# Designing an antibody Fv against FhaA

The target is FhaA, a conserved FHA-domain protein from Mycobacteriales.

Target sequence: MCPLALRARPSNDRLTPTKAVTGGYGSAGTSVTLQLDDGSGRTYQLREGSNIIGRGQDAQFRLPDTGVSRRHLEIRWDGQVALLADLNSTNGTTVNNAPVQEWQLADGDVIRLGHSEIIVRMH

Starting Fv, with each chain numbered sequentially: VH: QVQLQESGAELVRPGASVKLSCKASGYTFTNSDINWVKQRPGQGLEWIGNISPYDGDTNYNQKFKDKATLTVDKSSNTAYIQLSSPTSEDSAVYYCTRDTITLDYWGQGTTLTVSA VL: DIQLTQSPALMSASPGEKVTMTCSASSSVYFMYWYQQKPRSSPKPWIYLTSKLASGVPARFSGSGSGTSYSLTISSMEAEDAATYYCQQARGTLRTFGGGTKLELK

Structure prediction before any mutation:
């Protein structure tokens, strides 16, 4: 586990975006889309607040993957920052091949959980 | 604009169960957890627990696990905290607050007084 | 449970002075969160993710730290900064507040 991953990887450091000066929360043009990379074309656009990814019926983005926990990870979105937290999943979560517990997401990040791969798209 | 409107001040006798409410507006209620926080007069903040309005999932501070019960009513966009068997130690202001990345919006607080 | 110890419990500063207060965690956390509270008011988010300022927070505030040791700094005290500041951790499913640092204008 890498508790300081955000500071060790300057290209992945979303804690210093220049847009923080212009507003405390989301502009109308900012959105985050999760793209499931399994050939299905499935996507999920983050809602402000909590977004649960997992195999269970209660997940906002449900993955039918037996290696994914019922509530596997949460992505919290406030319109400017997307924060991923592993919810003590059985098989863990990686971002860009690094195991994570909490991670500030950036455009192009690749999330892996179970046998599933999700590409983060921020625009 | 996001608002959390809490119920009015309560005066109860010891042992008389009480239920406080927190009505949310200005955002999609099911998208963010509601946290409850206790503050005794002249003292600090104590986290009681949280609840997801999406699926009712709860987490409690161990100190409050036998004292507080958190619920939601999705149809009215309202979160509740029920305090069982209140004592004078439960006299405090109770805040509800919305959790996105941080506890970003807070209700005005409900003062509970448990008369000895 | 992760316990947070804030130091000092009470401090004073004159206008223009640099202010630093600390928050120590009993176990490592990933981020620290800070709230400002004035008398008879609800707390306000102040600093989140250790170092990011909440909306409307003056640039004289900063946050830093890692692991078990975190701080809030005011580069130059202003009268309006007199308040109580609480740190908060959010590792896992539990949340914990520190005991608070009351900052008074000298």
């Amino acid at each position: 586990m890498c508790p300081l991953a955000l500071r060790a990887r300057p290209s992945n450091d979303r804690l210093t975006p220049t847009k923080a000066v212009t507003g405390g929360y989301g502009s109308a043009g900012t959105s985050v889309t999760l793209q499931l990379d399994d050939g299905s074309g499935r996507t999920y656009q983050l809602r402000e607040g909590s977004n649960i990814i997992g195999r269970g019926q209660d997940a906002q983005f449900r993955l039918p993957d037996t290696g994914v926990s019922r509530r596997h990870l949460e992505i919290r979105w406030d319109g400017q920052v997307a924060l991923l937290a592993d919810l003590n999943s059985t098989n863990g979560t990686t971002v860009n091949n690094a195991p994570v517990q909490e991670w500030q997401l950036a455009d192009g990040d690749v999330i892996r959980l179970g046998h599933s791969e999700i590409i983060v798209r921020m625009h | 604009q996001v608002q959390l409107q809490e119920s009015g001040a309560e005066l109860v006798r010891p042992g008389a169960s009480v239920k406080l409410s927190c009505k949310a507006s200005g955002y999609t209620f099911t998208n963010s957890d509601i946290n409850w926080v206790k503050q005794r007069p002249g003292q600090g903040l104590e986290w009681i627990g949280n609840i997801s309005p999406y699926d009712g999932d709860t987490n409690y501070n161990q100190k409050f696990k036998d004292k507080a019960t958190l619920t939601v009513d999705k149809s009215s966009n309202t979160a509740y905290i029920q305090l069982s068997s209140p004592t004078s130690e439960d006299s405090a202001v109770y805040y509800c607050t919305r959790d996105t990345i941080t506890l970003d919006y807070w209700g005005q607080g409900t003062t509970l007084t448990v008369s000895a | 449970d992760i316990q947070l110890t804030q130091s000092p419990a009470l401090m004073s500063a004159s206008p223009g002075e640099k202010v630093t207060m600390t928050c120590s965690a009993s176990s490592s956390v990933y981020f620290m969160y800070w709230y400002q509270q004035k008398p008879r008011s609800s707390p306000k988010p102040w600093i989140y993710l250790t170092s990011k300022l909440a909306s409307g927070v003056p640039a004289r505030f900063s946050g830093s730290g890692s692991g078990t040791s975190y701080s809030l700094t005011i580069s130059s005290m202003e009268a309006e900064d007199a308040a109580t500041y609480y740190c908060q951790q959010a590792r896992g499913t539990l949340r914990t507040f520190g005991g608070g640092t009351k900052l008074e204008l000298k």

All structures and binding outcomes here are computer predictions, not measurements.

## VH CDR-H1 and CDR-H2

The first trial, VH Ser52Tyr, improves the modelled interface and becomes the baseline, the design on which further mutations are made. Serine has no steady contact, whereas the longer tyrosine lies against target Ser50 and hydrogen-bonds to target Arg47. The pose also shifts, bringing VH Ile101 onto target Leu83 and VH Asp33 away from the like charge of target Glu74, so the benefit may be partly indirect.

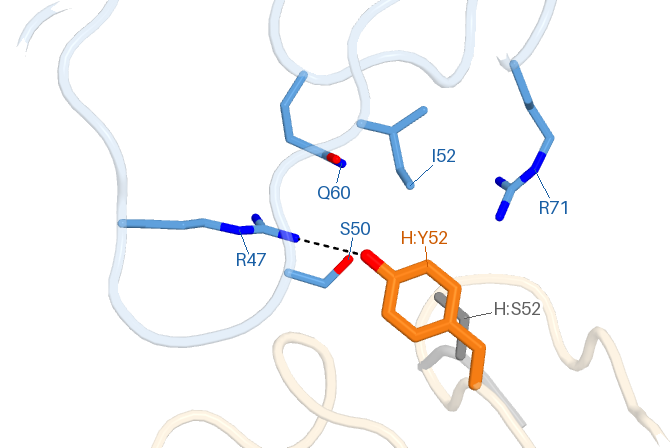
VH Ser52Tyr near target Arg47, Ser50 and Ile52, with the old side chain gray, the new one orange and target residues blue. The close-ups each come from a single predicted structure, whose polar contacts are dashed; only those that persist from model to model count as bonds in the text.

VH Asn31Asp + Tyr52Asp ranks far lower. In the baseline, both positions hydrogen-bond to target Arg47, and Asn31 also bonds to the target backbone at Glu48 and Ser50. The variant has no reliable pose. Losing the ring or adding acids near target Glu48 could be responsible.

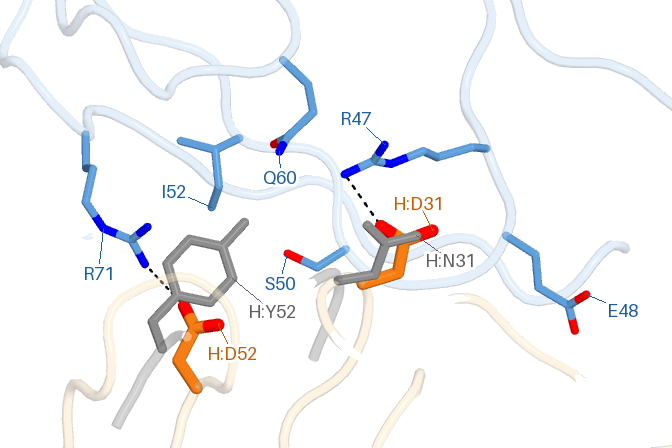
VH Asn31Asp + Tyr52Asp beside target Arg47, Glu48, Ser50 and Ile52.

VH Asn31Tyr leaves predicted binding essentially unchanged and is not kept. Tyrosine gives up the hydrogen bonds to target Arg47 and Glu48, but still rests on Arg47 and keeps the backbone-to-backbone bond with target Ser50, which needs no particular side chain.

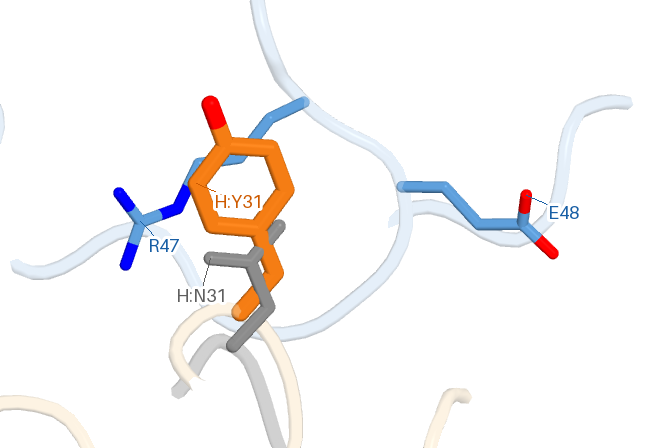
VH Asn31Tyr with target Arg47 and Glu48.

## Around target Arg71, Arg76 and Glu102

With VH Tyr54Ile + Arg98Glu, the modelled interface deteriorates sharply. Tyr54 lies on target Asp58, and Arg98, in CDR-H3, forms a salt bridge with target Glu48. The variant cannot be placed with confidence. Turning that bridge into a repulsion is a plausible cause, but neither mutation is tested alone.

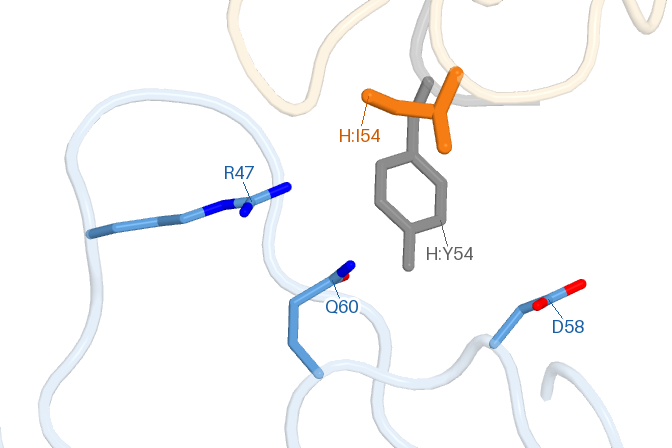
VH Tyr54Ile, overlaid on the baseline pose, with target Arg47, Asp58 and Gln60.

VH Asp57Tyr + VL Tyr30Lys comes out far ahead in the prediction, and both mutations join the baseline. VH Asp57 has no steady partner at this stage, while tyrosine packs against target Arg71, as aromatic rings often do with arginine. In CDR-L1, lysine loses tyrosine's contact with target Gln101 but stays against target Glu102, where a positive charge should be welcome. The pose shifts, and the VH Arg98 salt bridge disappears. This trial cannot divide the credit between the two mutations.

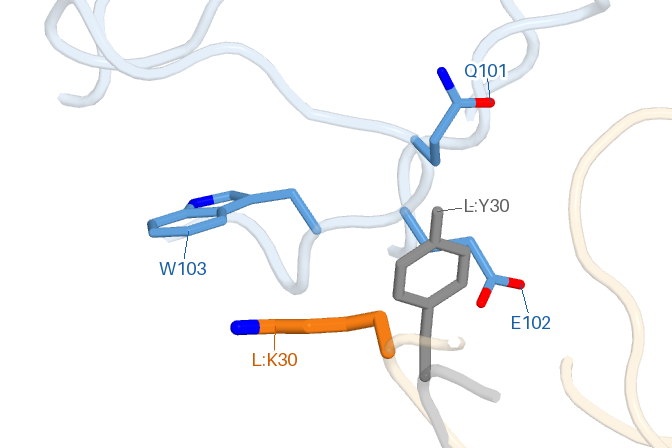
VL Tyr30Lys with target Gln101, Glu102 and Trp103.

VH Asp99Glu is predicted to be helpful and is carried forward. Both acids form a salt bridge from CDR-H3 to target Arg76, and VL Leu49 now gains a contact with target Val81. Glutamate's extra methylene may let the bridge form while the neighboring loops settle more comfortably.

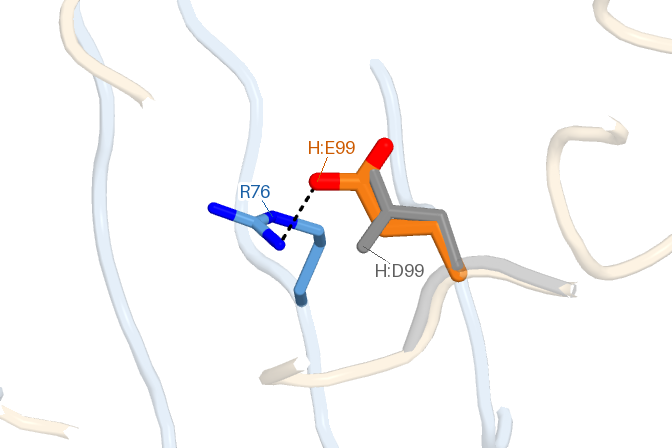
VH Asp99Glu with target Arg76, the old binder overlaid on the new pose.

VL Val29Leu ranks level with the baseline and is set aside. Either side chain only grazes target Glu102, so the added bulk seems to have little to act on.

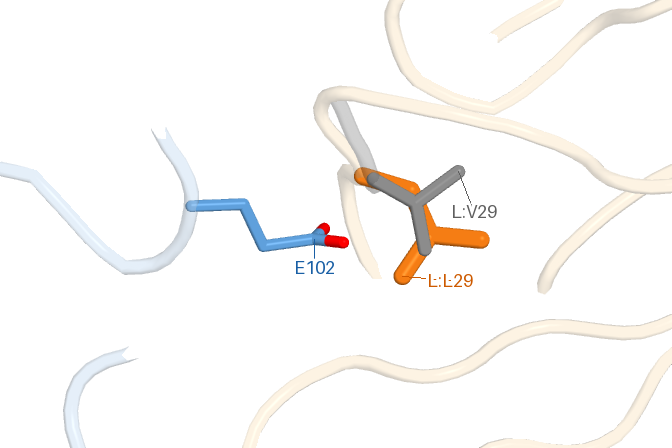
VL Val29Leu near target Glu102.

Predicted binding is greatly reduced by VH Tyr57Gln. The ring on target Arg71 is gone, and no dependable pose emerges. A flexible amide apparently cannot replace the broad aromatic face.

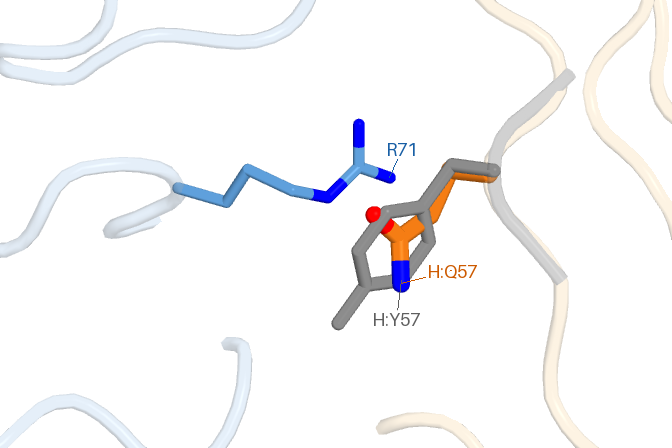
VH Tyr57Gln, overlaid on the baseline pose, with target Arg71.

## VL CDR-L3 and CDR-L1

VL Gly92Asp is predicted to be harmless but brings no gain, so glycine stays. Glycine brushes target Asp86 and Leu87, while aspartate hydrogen-bonds to target Gln101. The cost of a negative charge near Asp86 may cancel the new bond.

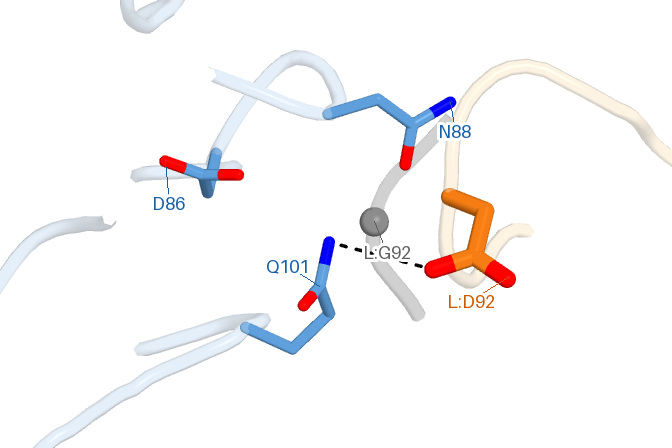
VL Gly92Asp with target Asp86, Asn88 and Gln101.

VL Phe31Trp comes out behind in the prediction. Tryptophan keeps phenylalanine's packing on target Leu83 and Glu102 and also reaches target Trp103. The contacts do not explain the loss, though the double ring may be an awkward fit.

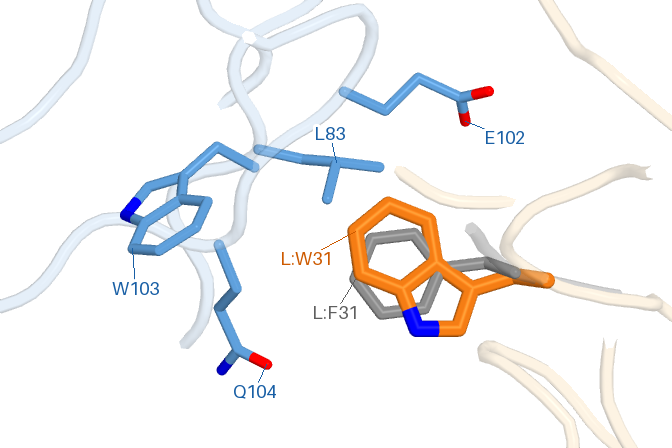
VL Phe31Trp among target Leu83, Glu102, Trp103 and Gln104.

## The VH loops from target Arg47 to Leu83

VH Thr30Tyr + Tyr54Arg makes no real difference to predicted binding and is not adopted. Thr30 hardly meets target Arg47, and Tyr30 finds no stable partner. Arg54 trades the contact with target Asp58 for one with target Gln60 and sits near the like charge of Arg47. VH Asn31 and Tyr52 lose their hydrogen bonds to Arg47, which suggests that these bonds matter little.

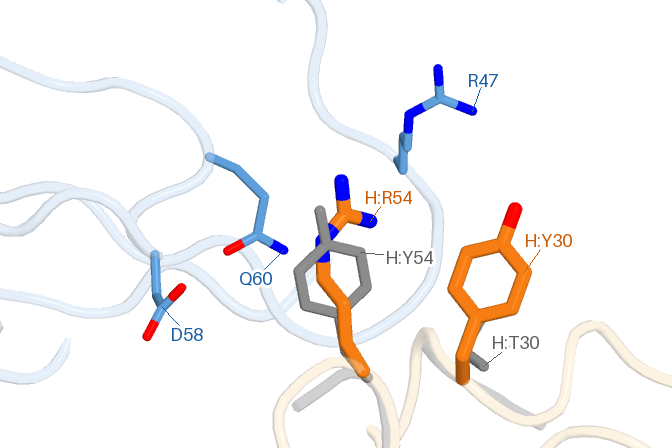
VH Thr30Tyr + Tyr54Arg with target Arg47, Asp58 and Gln60.

VH Asp55Arg + Ile101Trp is predicted to be very harmful. Asp55 forms a salt bridge with target Arg71, despite lying against target Asp58, and Ile101 nestles among target Arg76, Asp78, Val81 and Leu83. The variant yields no trustworthy pose. Repulsion from Arg71, crowding at position 101 or both could account for this.

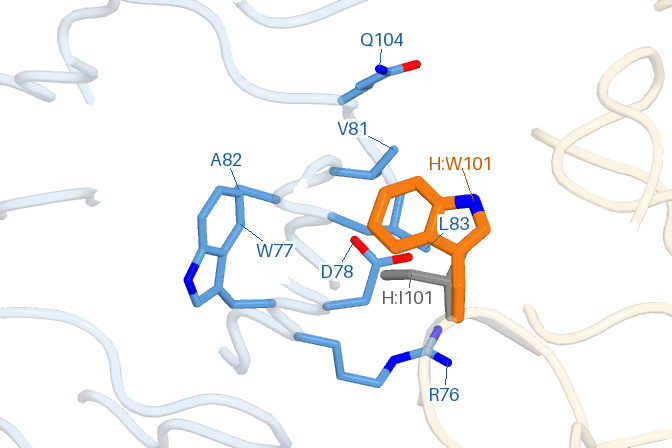
VH Ile101Trp, overlaid on the baseline pose, with target Arg76, Asp78, Val81 and Leu83.

The reversion VH Tyr57Asp ranks lower. Aspartate touches target Arg71 and even forms a salt bridge with it, but VH Tyr52 loses its bond to target Arg47 and VL Leu49 leaves target Val81. Together with the glutamine result, this suggests that the ring serves better here than a polar or charged group, and that it contributed to the earlier paired gain.

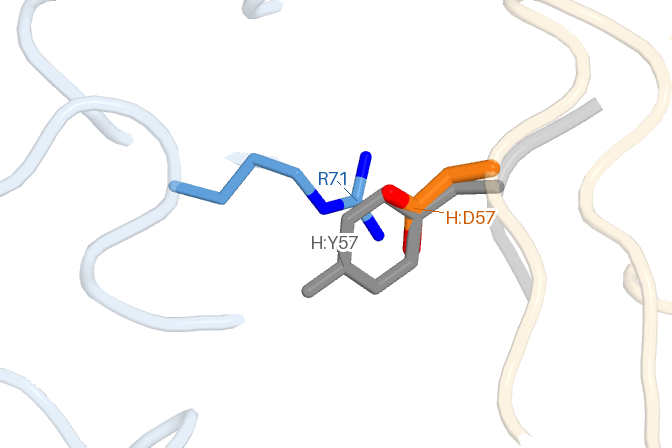
VH Tyr57Asp with target Arg71.

After VH Tyr54Trp, predicted binding is about the same, and tyrosine is retained. In place of tyrosine's packing on target Asp58, tryptophan hydrogen-bonds to that residue's backbone and spreads over target Arg47 and Gln60. This part of the interface appears to accept different large side chains without rewarding them.

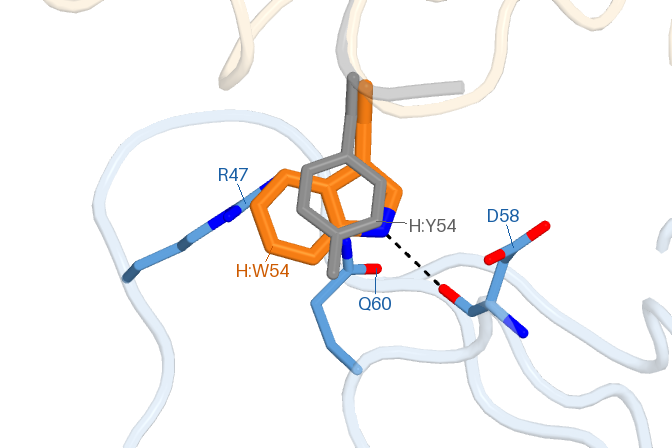
VH Tyr54Trp with target Arg47, Asp58 and Gln60.

## Along the target strands and loops

The modelled interface improves with VH Asp33Gln + VL Phe31Tyr, and the pair enters the baseline. VH Asp33 sits close to the like charge of target Glu74, whereas neutral glutamine hydrogen-bonds to it. VH Tyr52 also packs against and bonds to Glu74, giving up its hydrogen bonds to target Arg47, Ser50 and Gln60. VL Tyr31 keeps the contacts with target Leu83 and Glu102, adds target Trp103, and hydrogen-bonds to the backbone of target Gln104. Both changes make chemical sense, but their effects are not separated.

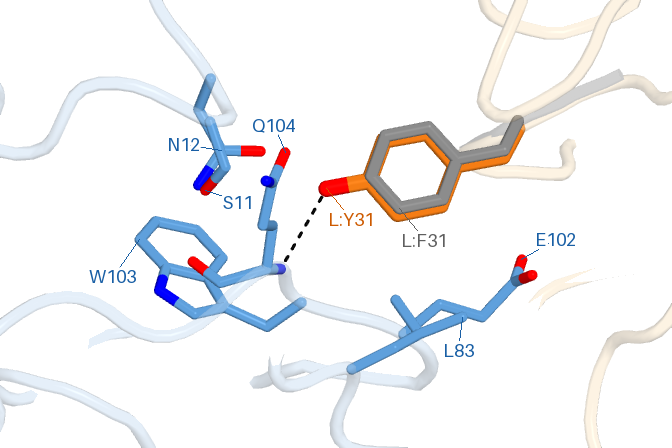
VL Phe31Tyr with target Leu83, Glu102, Trp103 and Gln104.

VH Asn31Ser neither rises nor falls appreciably in the ranking, so asparagine remains. Serine loses the contacts with target Arg47 and Glu48 and keeps only the backbone pairing with target Ser50. As with tyrosine here, the main chain seems to supply what matters.

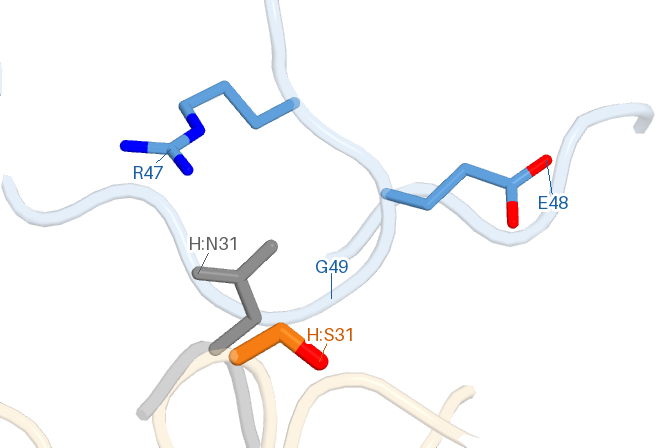
VH Asn31Ser with target Arg47, Glu48 and Gly49.

VH Tyr57Glu + Ile101Tyr falls far behind in the prediction. It removes the ring from target Arg71 and puts a bulky one where isoleucine fits against target Val81 and Leu83, leaving no credible pose. The other substitutions at VH 57 suggest that the first mutation could be enough, so the cost of the second is unknown.

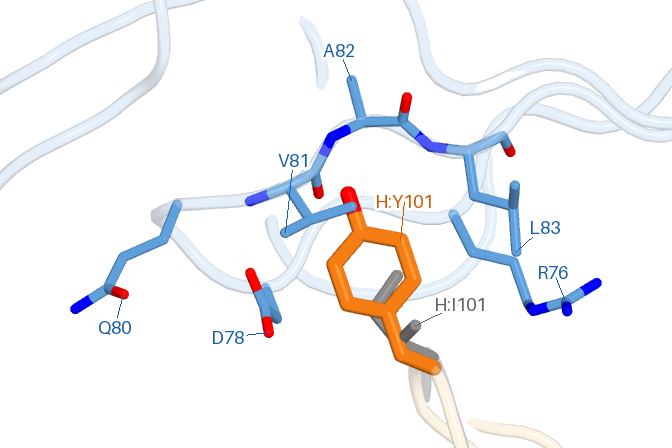
VH Ile101Tyr, overlaid on the baseline pose, with target Arg76, Asp78, Val81 and Leu83.

## The resulting interface

The best design carries VH Asp33Gln + Ser52Tyr + Asp57Tyr + Asp99Glu and VL Tyr30Lys + Phe31Tyr. It ranks far above the starting Fv, with a confidently predicted interface.

Final sequence: VH: QVQLQESGAELVRPGASVKLSCKASGYTFTNSQINWVKQRPGQGLEWIGNIYPYDGYTNYNQKFKDKATLTVDKSSNTAYIQLSSPTSEDSAVYYCTRETITLDYWGQGTTLTVSA VL: DIQLTQSPALMSASPGEKVTMTCSASSSVKYMYWYQQKPRSSPKPWIYLTSKLASGVPARFSGSGSGTSYSLTISSMEAEDAATYYCQQARGTLRTFGGGTKLELK

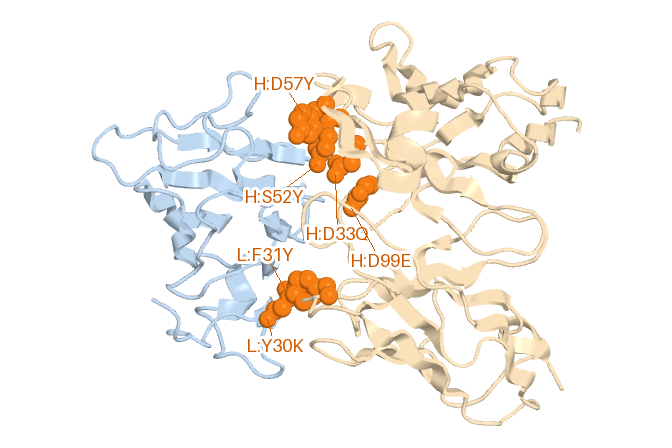
The final complex, with FhaA pale blue, the Fv pale orange and side chains that differ from the start as orange spheres.

## What FhaA wants from a binder

The predictions favor a different partner for each of two target arginines. Arg71 takes a tyrosine ring from VH 57, alongside a salt bridge from VH Asp55. Arg76 takes an acid at VH 99, with glutamate preferred to aspartate. Next to it, VH Ile101 and VL Leu49 cover the hydrophobic patch of target Val81 and Leu83.

Around target Glu74, the favored design offers neutral hydrogen-bond donors, VH Gln33 and Tyr52. Along target Glu102 to Gln104, it uses VL Lys30 and Tyr31. Of these four, only VH Tyr52 is shown to help on its own. VH 31 pairs with the backbone of target Ser50 and tolerates serine or tyrosine, while the changes at VL 29 and 92 and tryptophan at VH 54 offer no predicted gain.

The predictions argue against glutamine or aspartate at VH 57 and tryptophan at VL 31. Large aromatics at VH 101, charge reversals at VH 55 or 98, and aspartates at VH 31 and 52 also call for caution, although each appears only in a double mutant.